This study followed a minibinder designed against the tail assembly chaperone, in a sequence that may be one domain of the protein.

Target sequence: MAVITDASKLEVGDILAPAPSTLRMSDVRRVTGLRTVRGVETYQLVEFEGVDGTGRGEISLRSIMLVTVLHPVLPEELPGMLAEVEPGESFQVYRGKDGVFYA

Starting design: SDPNEIMAIEYFEFPDGSVRITLWSAAGRRMTVTQISDTHVEVEFRGRRTIKAIPPNSGQEELIALAKRIFHELLREADQ

Predicted structure:
């Protein structure tokens, strides 16, 4: 189940959803490294890799920025998750390789 | 409370070694810079794409600095 949290609460292994303006699978990333940089503004330096080998990189973001953390789910789990969605709520699912979804 | 403050910078390397840089402002605007050759990048902002020349052998720090400069220019123009 997706969780919206501060960038400061990220952990290695977390799966990051794409930014709200893009829903491409190529933007779903696994955190592989983290460092907090303190100063006038506090930043998170996040190393990552694409979940399907789509690339790697790093992102620097203000610690107060909200990010969405996803979890890997099997297709069999999706109907139960969809049944819990209330009318008017949205439910976003990112399809990966080999039958893995992220939600 | 500067809406044009850069809040996030992403440096992404594809498996073929090509690079994409993405910048986000506090107001939620986004610009993407994609390296298309050793000497050129493609800049995308608000649905418009522009090709810009870069020095050969530009590294990560140089490309990020270039992207920041372009973003601030485009944000300023968008505010007019």
């Amino acid at each position: 189940m997706a969780v919206i949290t501060d960038a400061s609460k990220l952990e290695v292994g977390d799966i990051l959803a794409p930014a709200p303006s893009t829903l491409r699978m190529s933007d779903v990333r696994r955190v592989t490294g983290l460092r907090t940089v303190r100063g006038v503004e506090t930043y998170q330096l996040v190393e990552f890799e694409g979940v399907d080998g789509t690339g790697r990189g790093e992102i620097s973001l203000r610690s107060i920025m909200l990010v969405t953390v996803l979890h890997p789910v099997l297709p069999e789990e999706l109907p139960g998750m969809l049944a819990e969605v209330e009318p008017g709520e949205s439910f976003q699912v990112y399809r990966g390789k080999d039958g893995v979804f992220y939600a | 409370s500067d809406p044009n403050e850069i809040m996030a910078i992403e440096y992404f390397e594809f498996p073929d070694g090509s690079v994409r840089i993405t910048l986000w402002s506090a107001a939620g605007r986004r610009m993407t810079v994609t390296q298309i050759s050793d000497t050129h990048v493609e800049v995308e902002f608000r649905g418009r794409r522009t090709i810009k020349a870069i020095p050969p052998n530009s590294g990560q720090e140089e490309l990020i600095a270039l992207a920041k400069r372009i973003f601030h220019e485009l944000l300023r123009e968008a505010d007019q």

Both the structures and the changes in binding described here were computed by a model that scores predicted interfaces; none of them was measured.

### Mutant 1: glutamate 10 to tyrosine

The starting design was the first parent. Its Glu10, on the first strand, formed a salt bridge with the target's Arg29 and packed against target Phe48 and Ile59. The mutation replaced this acid with a larger, uncharged aromatic residue.

It was expected to hurt binding badly, and the parent was kept. The model did not settle on a reliable placement for the mutant, so no new contacts can be described. A likely reason is the loss of the negative charge facing Arg29.

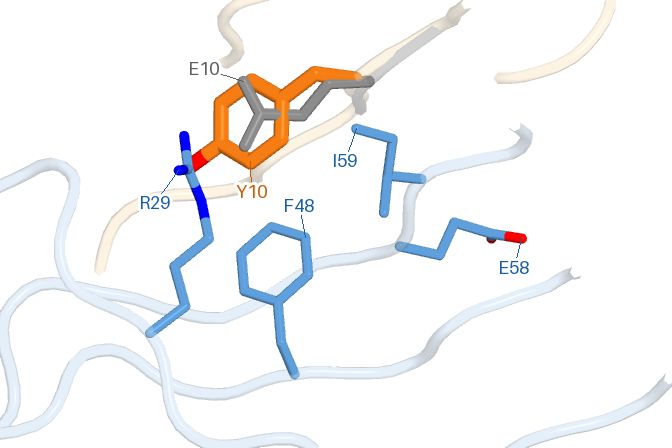
Glutamate 10 to tyrosine, laid onto the parent's pose near target Arg29, Phe48, Glu58 and Ile59, with the old side chain gray, the new one orange and the target's residues blue. Only one of the repeated predictions is pictured each time, with dashes for its possible hydrogen bonds; the text follows the consensus of the predictions, so the two can differ.

### Mutant 2: proline 15 to glutamine and tryptophan 24 to leucine

Pro15, in a binder loop, packed against target Thr54 and Gly55. Trp24, on the second strand, packed against target Ala19. The two mutations were made together.

The pair was expected to hurt binding badly, so the parent stayed in place. Gln15 kept only the contact with Thr54, and Leu24 came just within reach of target Met65. The binder's Arg20 also lost its salt bridge with target Asp27. The smaller, non-aromatic side chain at 24 probably covered less of the target, but the two mutations cannot be separated.

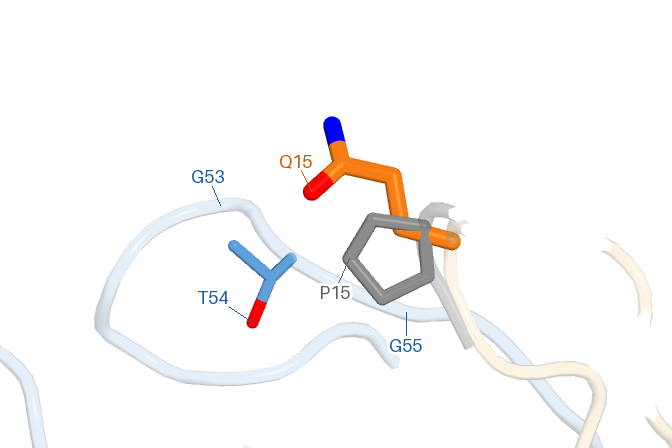
Proline 15 to glutamine, beside target Gly53, Thr54 and Gly55.

### Mutant 3: isoleucine 9 to phenylalanine and phenylalanine 14 to tyrosine

Both residues sat on the first strand. Ile9 met target Ser60 through a backbone-to-backbone hydrogen bond, while Phe14 lay at the edge of the interface, with only slight contact to target Thr54 and Gly55.

Together the mutations were expected to be strongly harmful, and the parent did not change. Yet Phe9 kept the backbone hydrogen bond and also packed against Ser60, and Tyr14 gained a hydrogen bond to target Arg24. These contacts do not explain the result, nor do they show which mutation was responsible.

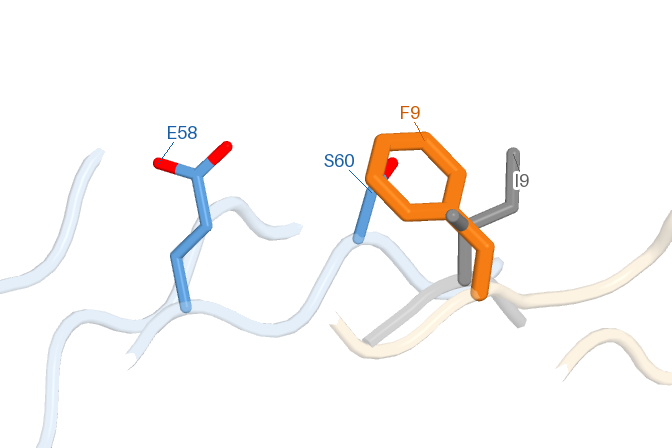
Isoleucine 9 to phenylalanine, beside target Glu58 and Ser60.

### Mutant 4: glutamate 10 to aspartate

This mutation returned to Glu10, with its salt bridge to target Arg29 and its packing on Phe48 and Ile59. Aspartate carries the same negative charge on a shorter side chain.

The mutation was expected to help, and this mutant became the new parent. Asp10 kept the salt bridge but gave up the packing on Phe48 and Ile59, while the neighboring binder residue Phe12 now packed against Arg29. The shorter acid may have left room for Phe12 while still balancing the arginine's charge.

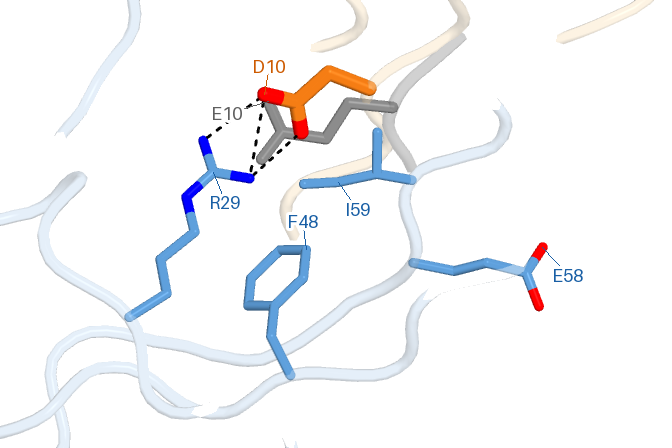
Glutamate 10 to aspartate, beside target Arg29, Phe48, Glu58 and Ile59.

### Mutant 5: isoleucine 9 to tryptophan and tyrosine 11 to tryptophan

In the new parent, Ile9 and Tyr11 on the first strand each held the target through backbone-to-backbone hydrogen bonds, Ile9 to Ser60 and Tyr11 to Glu58. Both became tryptophan.

The double mutation was expected to help, and it was carried forward as the parent. Both backbone hydrogen bonds survived, and Trp9 now packed against target Tyr43 and Ser60. Elsewhere, Asp10 packed on Ile59, Phe12 on Asp27, and Arg20 formed a hydrogen bond to Ser26. The broad aromatic surface of Trp9 probably suited Tyr43, although the share owed to Trp11 is unknown.

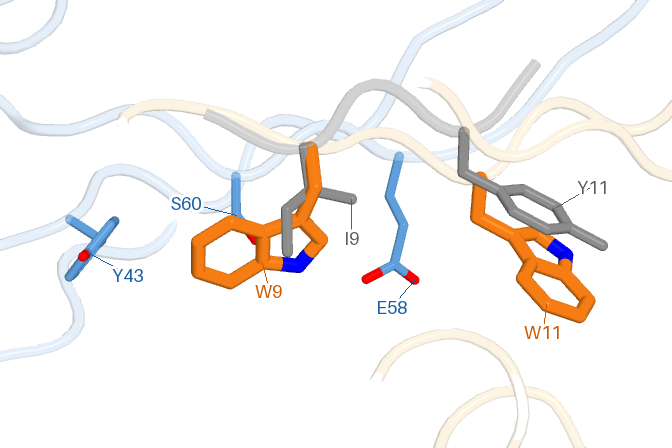
Isoleucine 9 and tyrosine 11 to tryptophan, beside target Tyr43, Glu58 and Ser60.

### Mutant 6: methionine 7 to lysine

Met7 began the interface on the first strand. Its backbone was hydrogen-bonded to that of target Arg62, and its side chain packed against Arg62, Ile64 and Met65. The mutation put a positive charge there.

It was expected to hurt binding badly, so the parent was retained. No dependable position was predicted for the mutant, and its contacts remain unknown. A charged lysine is probably a poor match for a site lined by hydrophobic residues and an arginine of like charge.

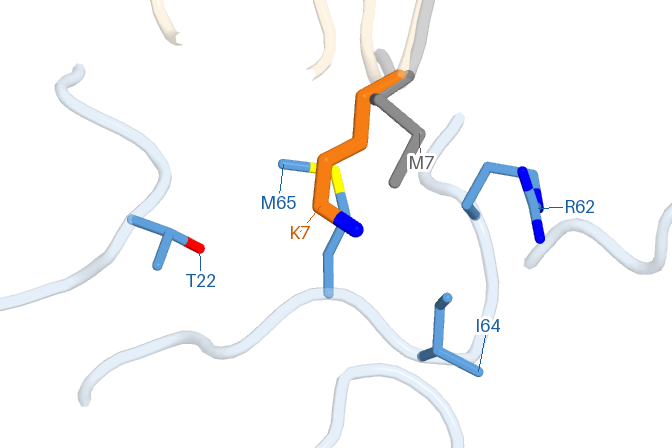
Methionine 7 to lysine, laid onto the parent's pose near target Thr22, Arg62, Ile64 and Met65.

### Mutant 7: alanine 8 to leucine

Ala8, also on the first strand, packed its small side chain against target Leu61 and Met65. Leucine is likewise hydrophobic, but larger.

Binding was expected to suffer badly, and the parent stood. Leu8 kept both contacts and added Ile59, but Trp9 lost Tyr43, Asp10 lost Ile59 and Met7 lost Ile64. The extra bulk probably disturbed the neighboring residues, at a cost greater than the gain at position 8.

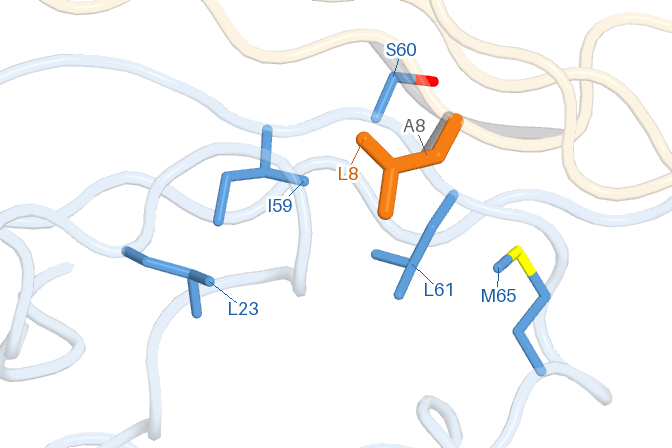
Alanine 8 to leucine, beside target Leu23, Ile59, Ser60, Leu61 and Met65.

### Mutant 8: arginine 20 to asparagine

On the second strand, Arg20 formed a hydrogen bond to target Ser26, although it also lay near the like-charged Arg29. Asparagine is polar but shorter and uncharged.

This mutation, too, was expected to be strongly harmful, and the parent was unchanged. Asn20 made only slight contact with target Ser21 and Arg24. Phe12 shifted from Asp27 and Thr54 toward Ser26, and Trp24 lost its packing on Leu23. The shorter side chain probably could not replace arginine's hydrogen bond.

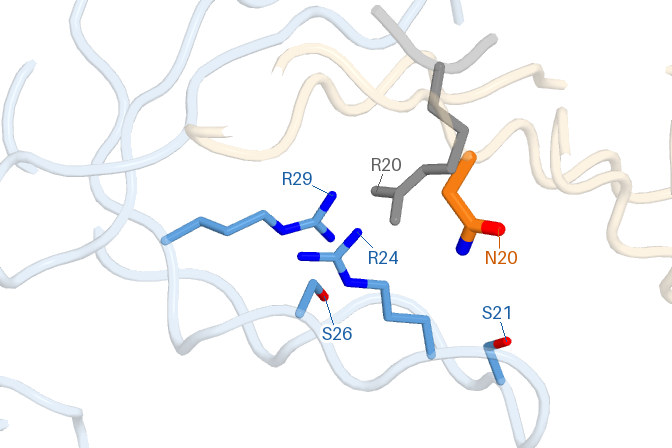
Arginine 20 to asparagine, beside target Ser21, Arg24, Ser26 and Arg29.

### Mutant 9: glutamate 13 to valine

Glu13, near the end of the first strand, met target Arg56 through a backbone-to-backbone hydrogen bond. Valine removed the acid from its side chain.

The mutation was expected to make almost no difference, and the parent was kept. Val13 preserved the backbone hydrogen bond, while the binder's Gly28 lost one from its own backbone to target Arg24. Since the contact at 13 came from the backbone, the side chain probably mattered little in this exchange.

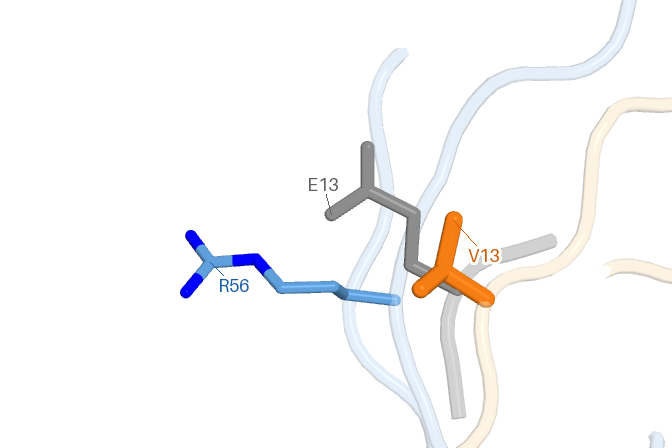
Glutamate 13 to valine, beside target Arg56.

### Mutant 10: methionine 7 to glutamate and alanine 8 to leucine

Here the leucine at position 8 was tried again, now with an acid at position 7. In the parent, Met7 packed against target Arg62, Ile64 and Met65 and shared a backbone hydrogen bond with Arg62; Ala8 packed on Leu61 and Met65.

The pair was expected to hurt binding badly, leaving the parent as it was. Glu7 kept the backbone hydrogen bond and gained a salt bridge with Arg62, but lost Ile64. Leu8 again reached Ile59, and Trp9 again left Tyr43. Leucine 8 had been predicted to be just as damaging alone, so its bulk probably contributed; the effect of Glu7 remains unclear.

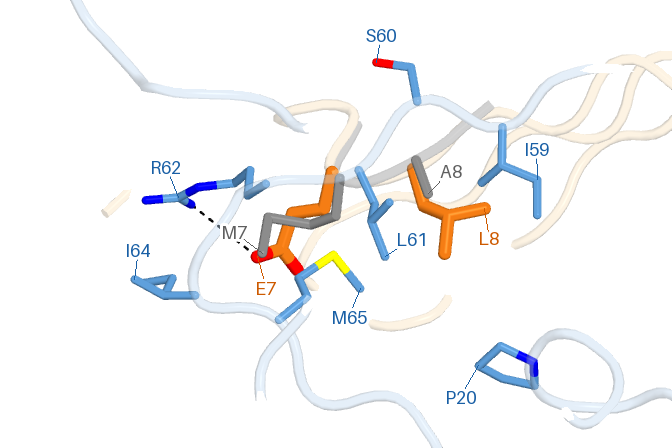
Methionine 7 to glutamate and alanine 8 to leucine, beside target Pro20, Ile59, Ser60, Leu61, Arg62, Ile64 and Met65.

### Mutant 11: glutamate 5 to asparagine and aspartate 10 to tyrosine

Glu5, in the loop before the first strand, formed a salt bridge with target Arg62 but lay close to the like-charged Glu41. Asp10 paired with target Arg29 and packed on Ile59. Both mutations removed a negative charge.

They were expected to hurt binding badly, and the parent remained. The predicted placement was too uncertain to read any contacts from it. As with the earlier tyrosine at position 10, losing the charge opposite Arg29 is a likely cause, though the part played by Asn5 cannot be told apart.

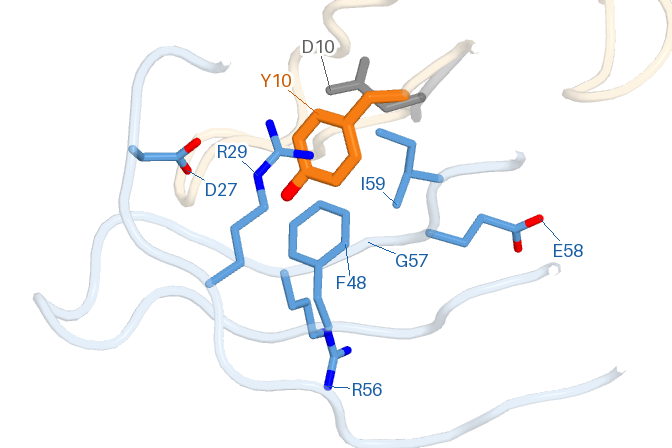
Aspartate 10 to tyrosine, laid onto the parent's pose near target Asp27, Arg29, Phe48, Arg56, Gly57, Glu58 and Ile59.

### Mutant 12: phenylalanine 12 to tyrosine and arginine 20 to phenylalanine

Phe12, on the first strand, packed against target Asp27, Arg29, Phe48, Thr54 and Gly55. Arg20, on the second, held Ser26 by a hydrogen bond.

A large loss of binding was expected, and the parent was not replaced. Tyr12 formed a hydrogen bond to the backbone of Asp27 and packed on Ser26, Arg29 and Phe48, but lost Thr54 and Gly55. Phe20 packed on Ala19 and Ser21, and Trp24 lost its contacts with Leu23 and Arg24. Phenylalanine's side chain cannot form the hydrogen bond that Arg20 made, which may be part of the cause.

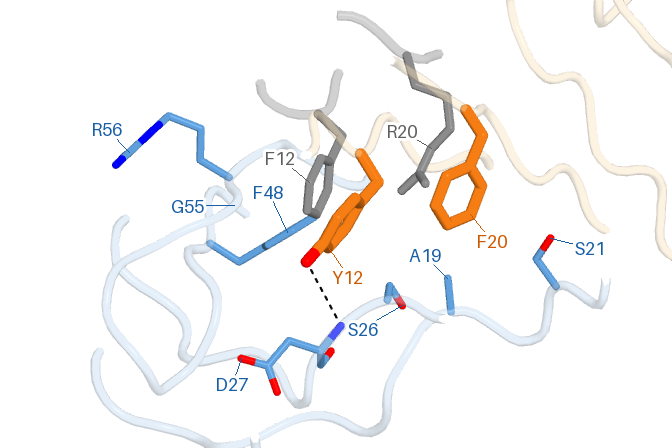
Phenylalanine 12 to tyrosine and arginine 20 to phenylalanine, beside target Ala19, Ser21, Ser26, Asp27, Phe48, Gly55 and Arg56.

### Mutant 13: methionine 7 to isoleucine

Met7 still packed on target Arg62, Ile64 and Met65, with its backbone hydrogen bond to Arg62. Isoleucine kept the site hydrophobic but changed the side chain's shape.

The mutation was expected to hurt, though less severely than lysine had, and the parent was kept. Ile7 retained the backbone hydrogen bond and the packing on Arg62 and Met65, losing only Ile64. Hydrogen bonds from Arg20, Trp24 and Gly28 to the target also disappeared. Why a change at position 7 should affect them is not clear from the contacts.

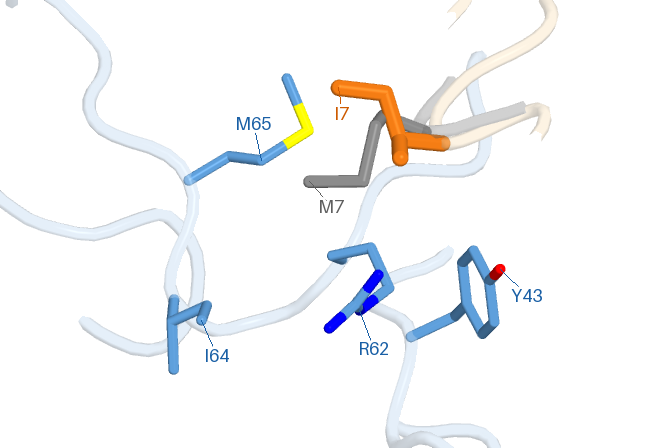
Methionine 7 to isoleucine, beside target Tyr43, Arg62, Ile64 and Met65.

### Mutant 14: phenylalanine 14 to leucine and tryptophan 24 to tyrosine

Phe14 made slight contact with target Thr54 and Gly55. Trp24 had a larger role, packing on Leu23, Arg24, Met25 and Ile59 and forming a hydrogen bond to the backbone of Arg24.

The combination was expected to hurt binding badly, so the parent was carried on. Leu14 stayed marginal, while Tyr24 packed only on Ala19. Tyrosine's smaller aromatic surface probably could not cover what tryptophan had, but the mutations were not tested apart.

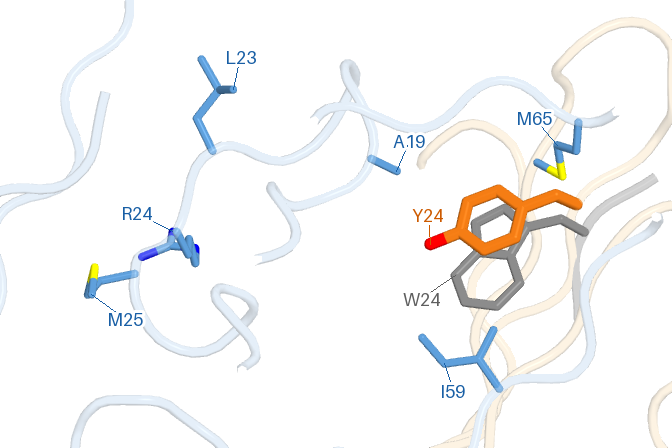
Tryptophan 24 to tyrosine, beside target Ala19, Leu23, Arg24, Met25, Ile59 and Met65.

### Mutant 15: phenylalanine 12 to tyrosine and phenylalanine 14 to tryptophan

Phe12 packed on target Asp27, Arg29, Phe48, Thr54 and Gly55; Phe14 remained at the margin near Thr54 and Gly55. Both mutations kept an aromatic side chain.

They were expected to be strongly harmful together, and the parent stayed. Tyr12 formed a hydrogen bond to the backbone of Ser26 but lost its packing on Asp27 and Thr54, and Trp14 gained nothing firm. Tyrosine's added polar group may fit poorly where Phe12 had packed, though neither mutation was isolated.

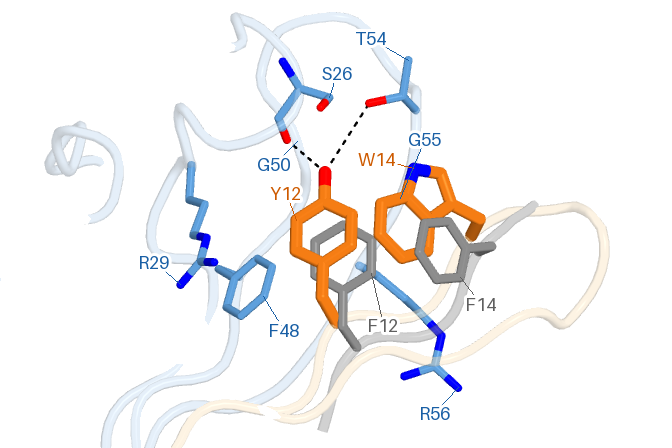
Phenylalanine 12 to tyrosine and phenylalanine 14 to tryptophan, beside target Ser26, Arg29, Phe48, Gly50, Thr54, Gly55 and Arg56.

### Mutant 16: tryptophan 9 to leucine and glutamate 13 to asparagine

Trp9 packed on target Tyr43 and Ser60 and shared a backbone hydrogen bond with Ser60. Glu13 held Arg56 through its backbone.

The double mutation was expected to hurt binding badly, and the parent was retained. The mutant's position could not be predicted with confidence. Loss of the aromatic surface facing Tyr43 is one plausible reason, but asparagine 13 may also have contributed.

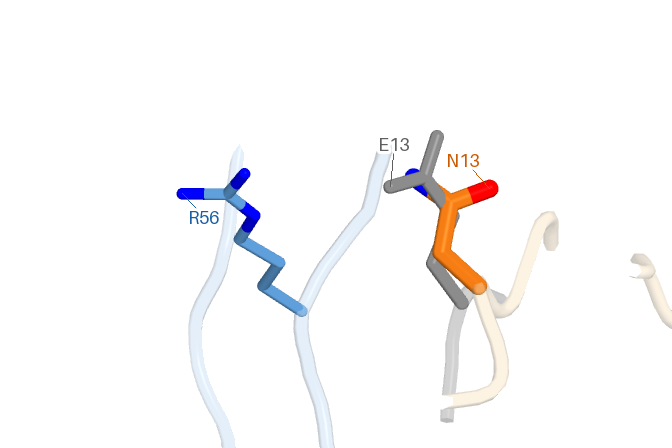
Glutamate 13 to asparagine, laid onto the parent's pose near target Arg56.

### Mutant 17: glutamate 5 to aspartate and arginine 30 to alanine

Glu5 formed its salt bridge with target Arg62 while lying near like-charged Glu41. Arg30, on the third strand, sat near like-charged Arg24. One mutation shortened an acid; the other removed a positive charge.

The pair was expected to help, and it replaced the parent. Asp5 had no lasting contact with the target, and Ala30 only grazed Ser21 and Thr22. Asp10 now packed on Arg29, and Phe12 gained Ser26 but lost Asp27 and Arg29. Relief of the repulsion between Arg30 and Arg24 may have helped, but the contribution of each mutation is unknown.

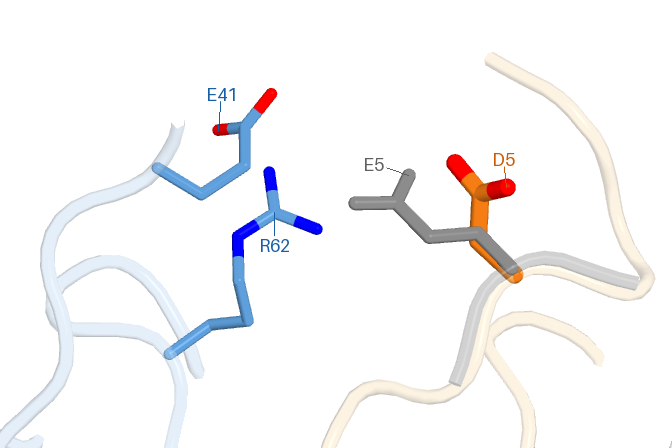
Glutamate 5 to aspartate, beside target Glu41 and Arg62.

This last mutant was the best design overall, and was expected to bind far better than the starting design.

Final design: SDPNDIMAWDWFEFPDGSVRITLWSAAGRAMTVTQISDTHVEVEFRGRRTIKAIPPNSGQEELIALAKRIFHELLREADQ

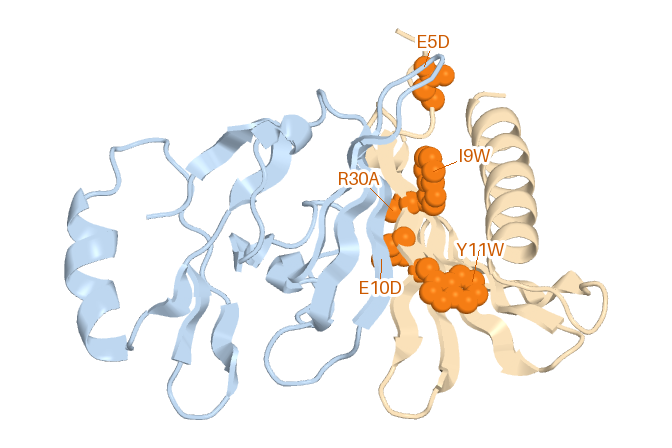
The whole final complex, with the target pale blue, the binder pale orange and the side chains that differ from the start shown as orange spheres.

### What this target wants from a binder

The predictions favored a first strand that held the target through its backbone at positions 7, 9, 11 and 13, while its side chains met particular needs. Position 7 favored methionine: isoleucine was expected to hurt, and lysine to hurt badly. Position 8 favored small alanine over leucine. Position 10 called for an acid opposite target Arg29, with aspartate preferred to glutamate and tyrosine best avoided.

Other preferences are less certain because mutations came together. Tryptophan at 9 and 11 was favorable as a pair, and the tryptophan at 9 packed on target Tyr43. Phenylalanine at 12 and tryptophan at 24 served as broad aromatic contacts, and every mutant that replaced either was expected to fare much worse. The same held for Pro15 and Phe14, although their contacts were smaller and their replacements were never tested alone.

On the second strand, arginine 20 was favored for its polar contacts near target Ser26 and Asp27; asparagine alone was expected to hurt badly. Position 13 tolerated valine, so its side chain seems less critical, though asparagine was tested only beside another mutation. Aspartate 5 and alanine 30 were favorable together, which suggests that neither the original salt bridge to Arg62 nor a positive charge near Arg24 was essential.

Overall, the predictions favored keeping the backbone pairing, placing an acid at Arg29 and broad aromatic residues over the hydrophobic parts of the site, and avoiding extra bulk at position 8 or a positive charge at position 7. They also warn against counting contacts alone, since several mutants gained some and were still expected to bind worse.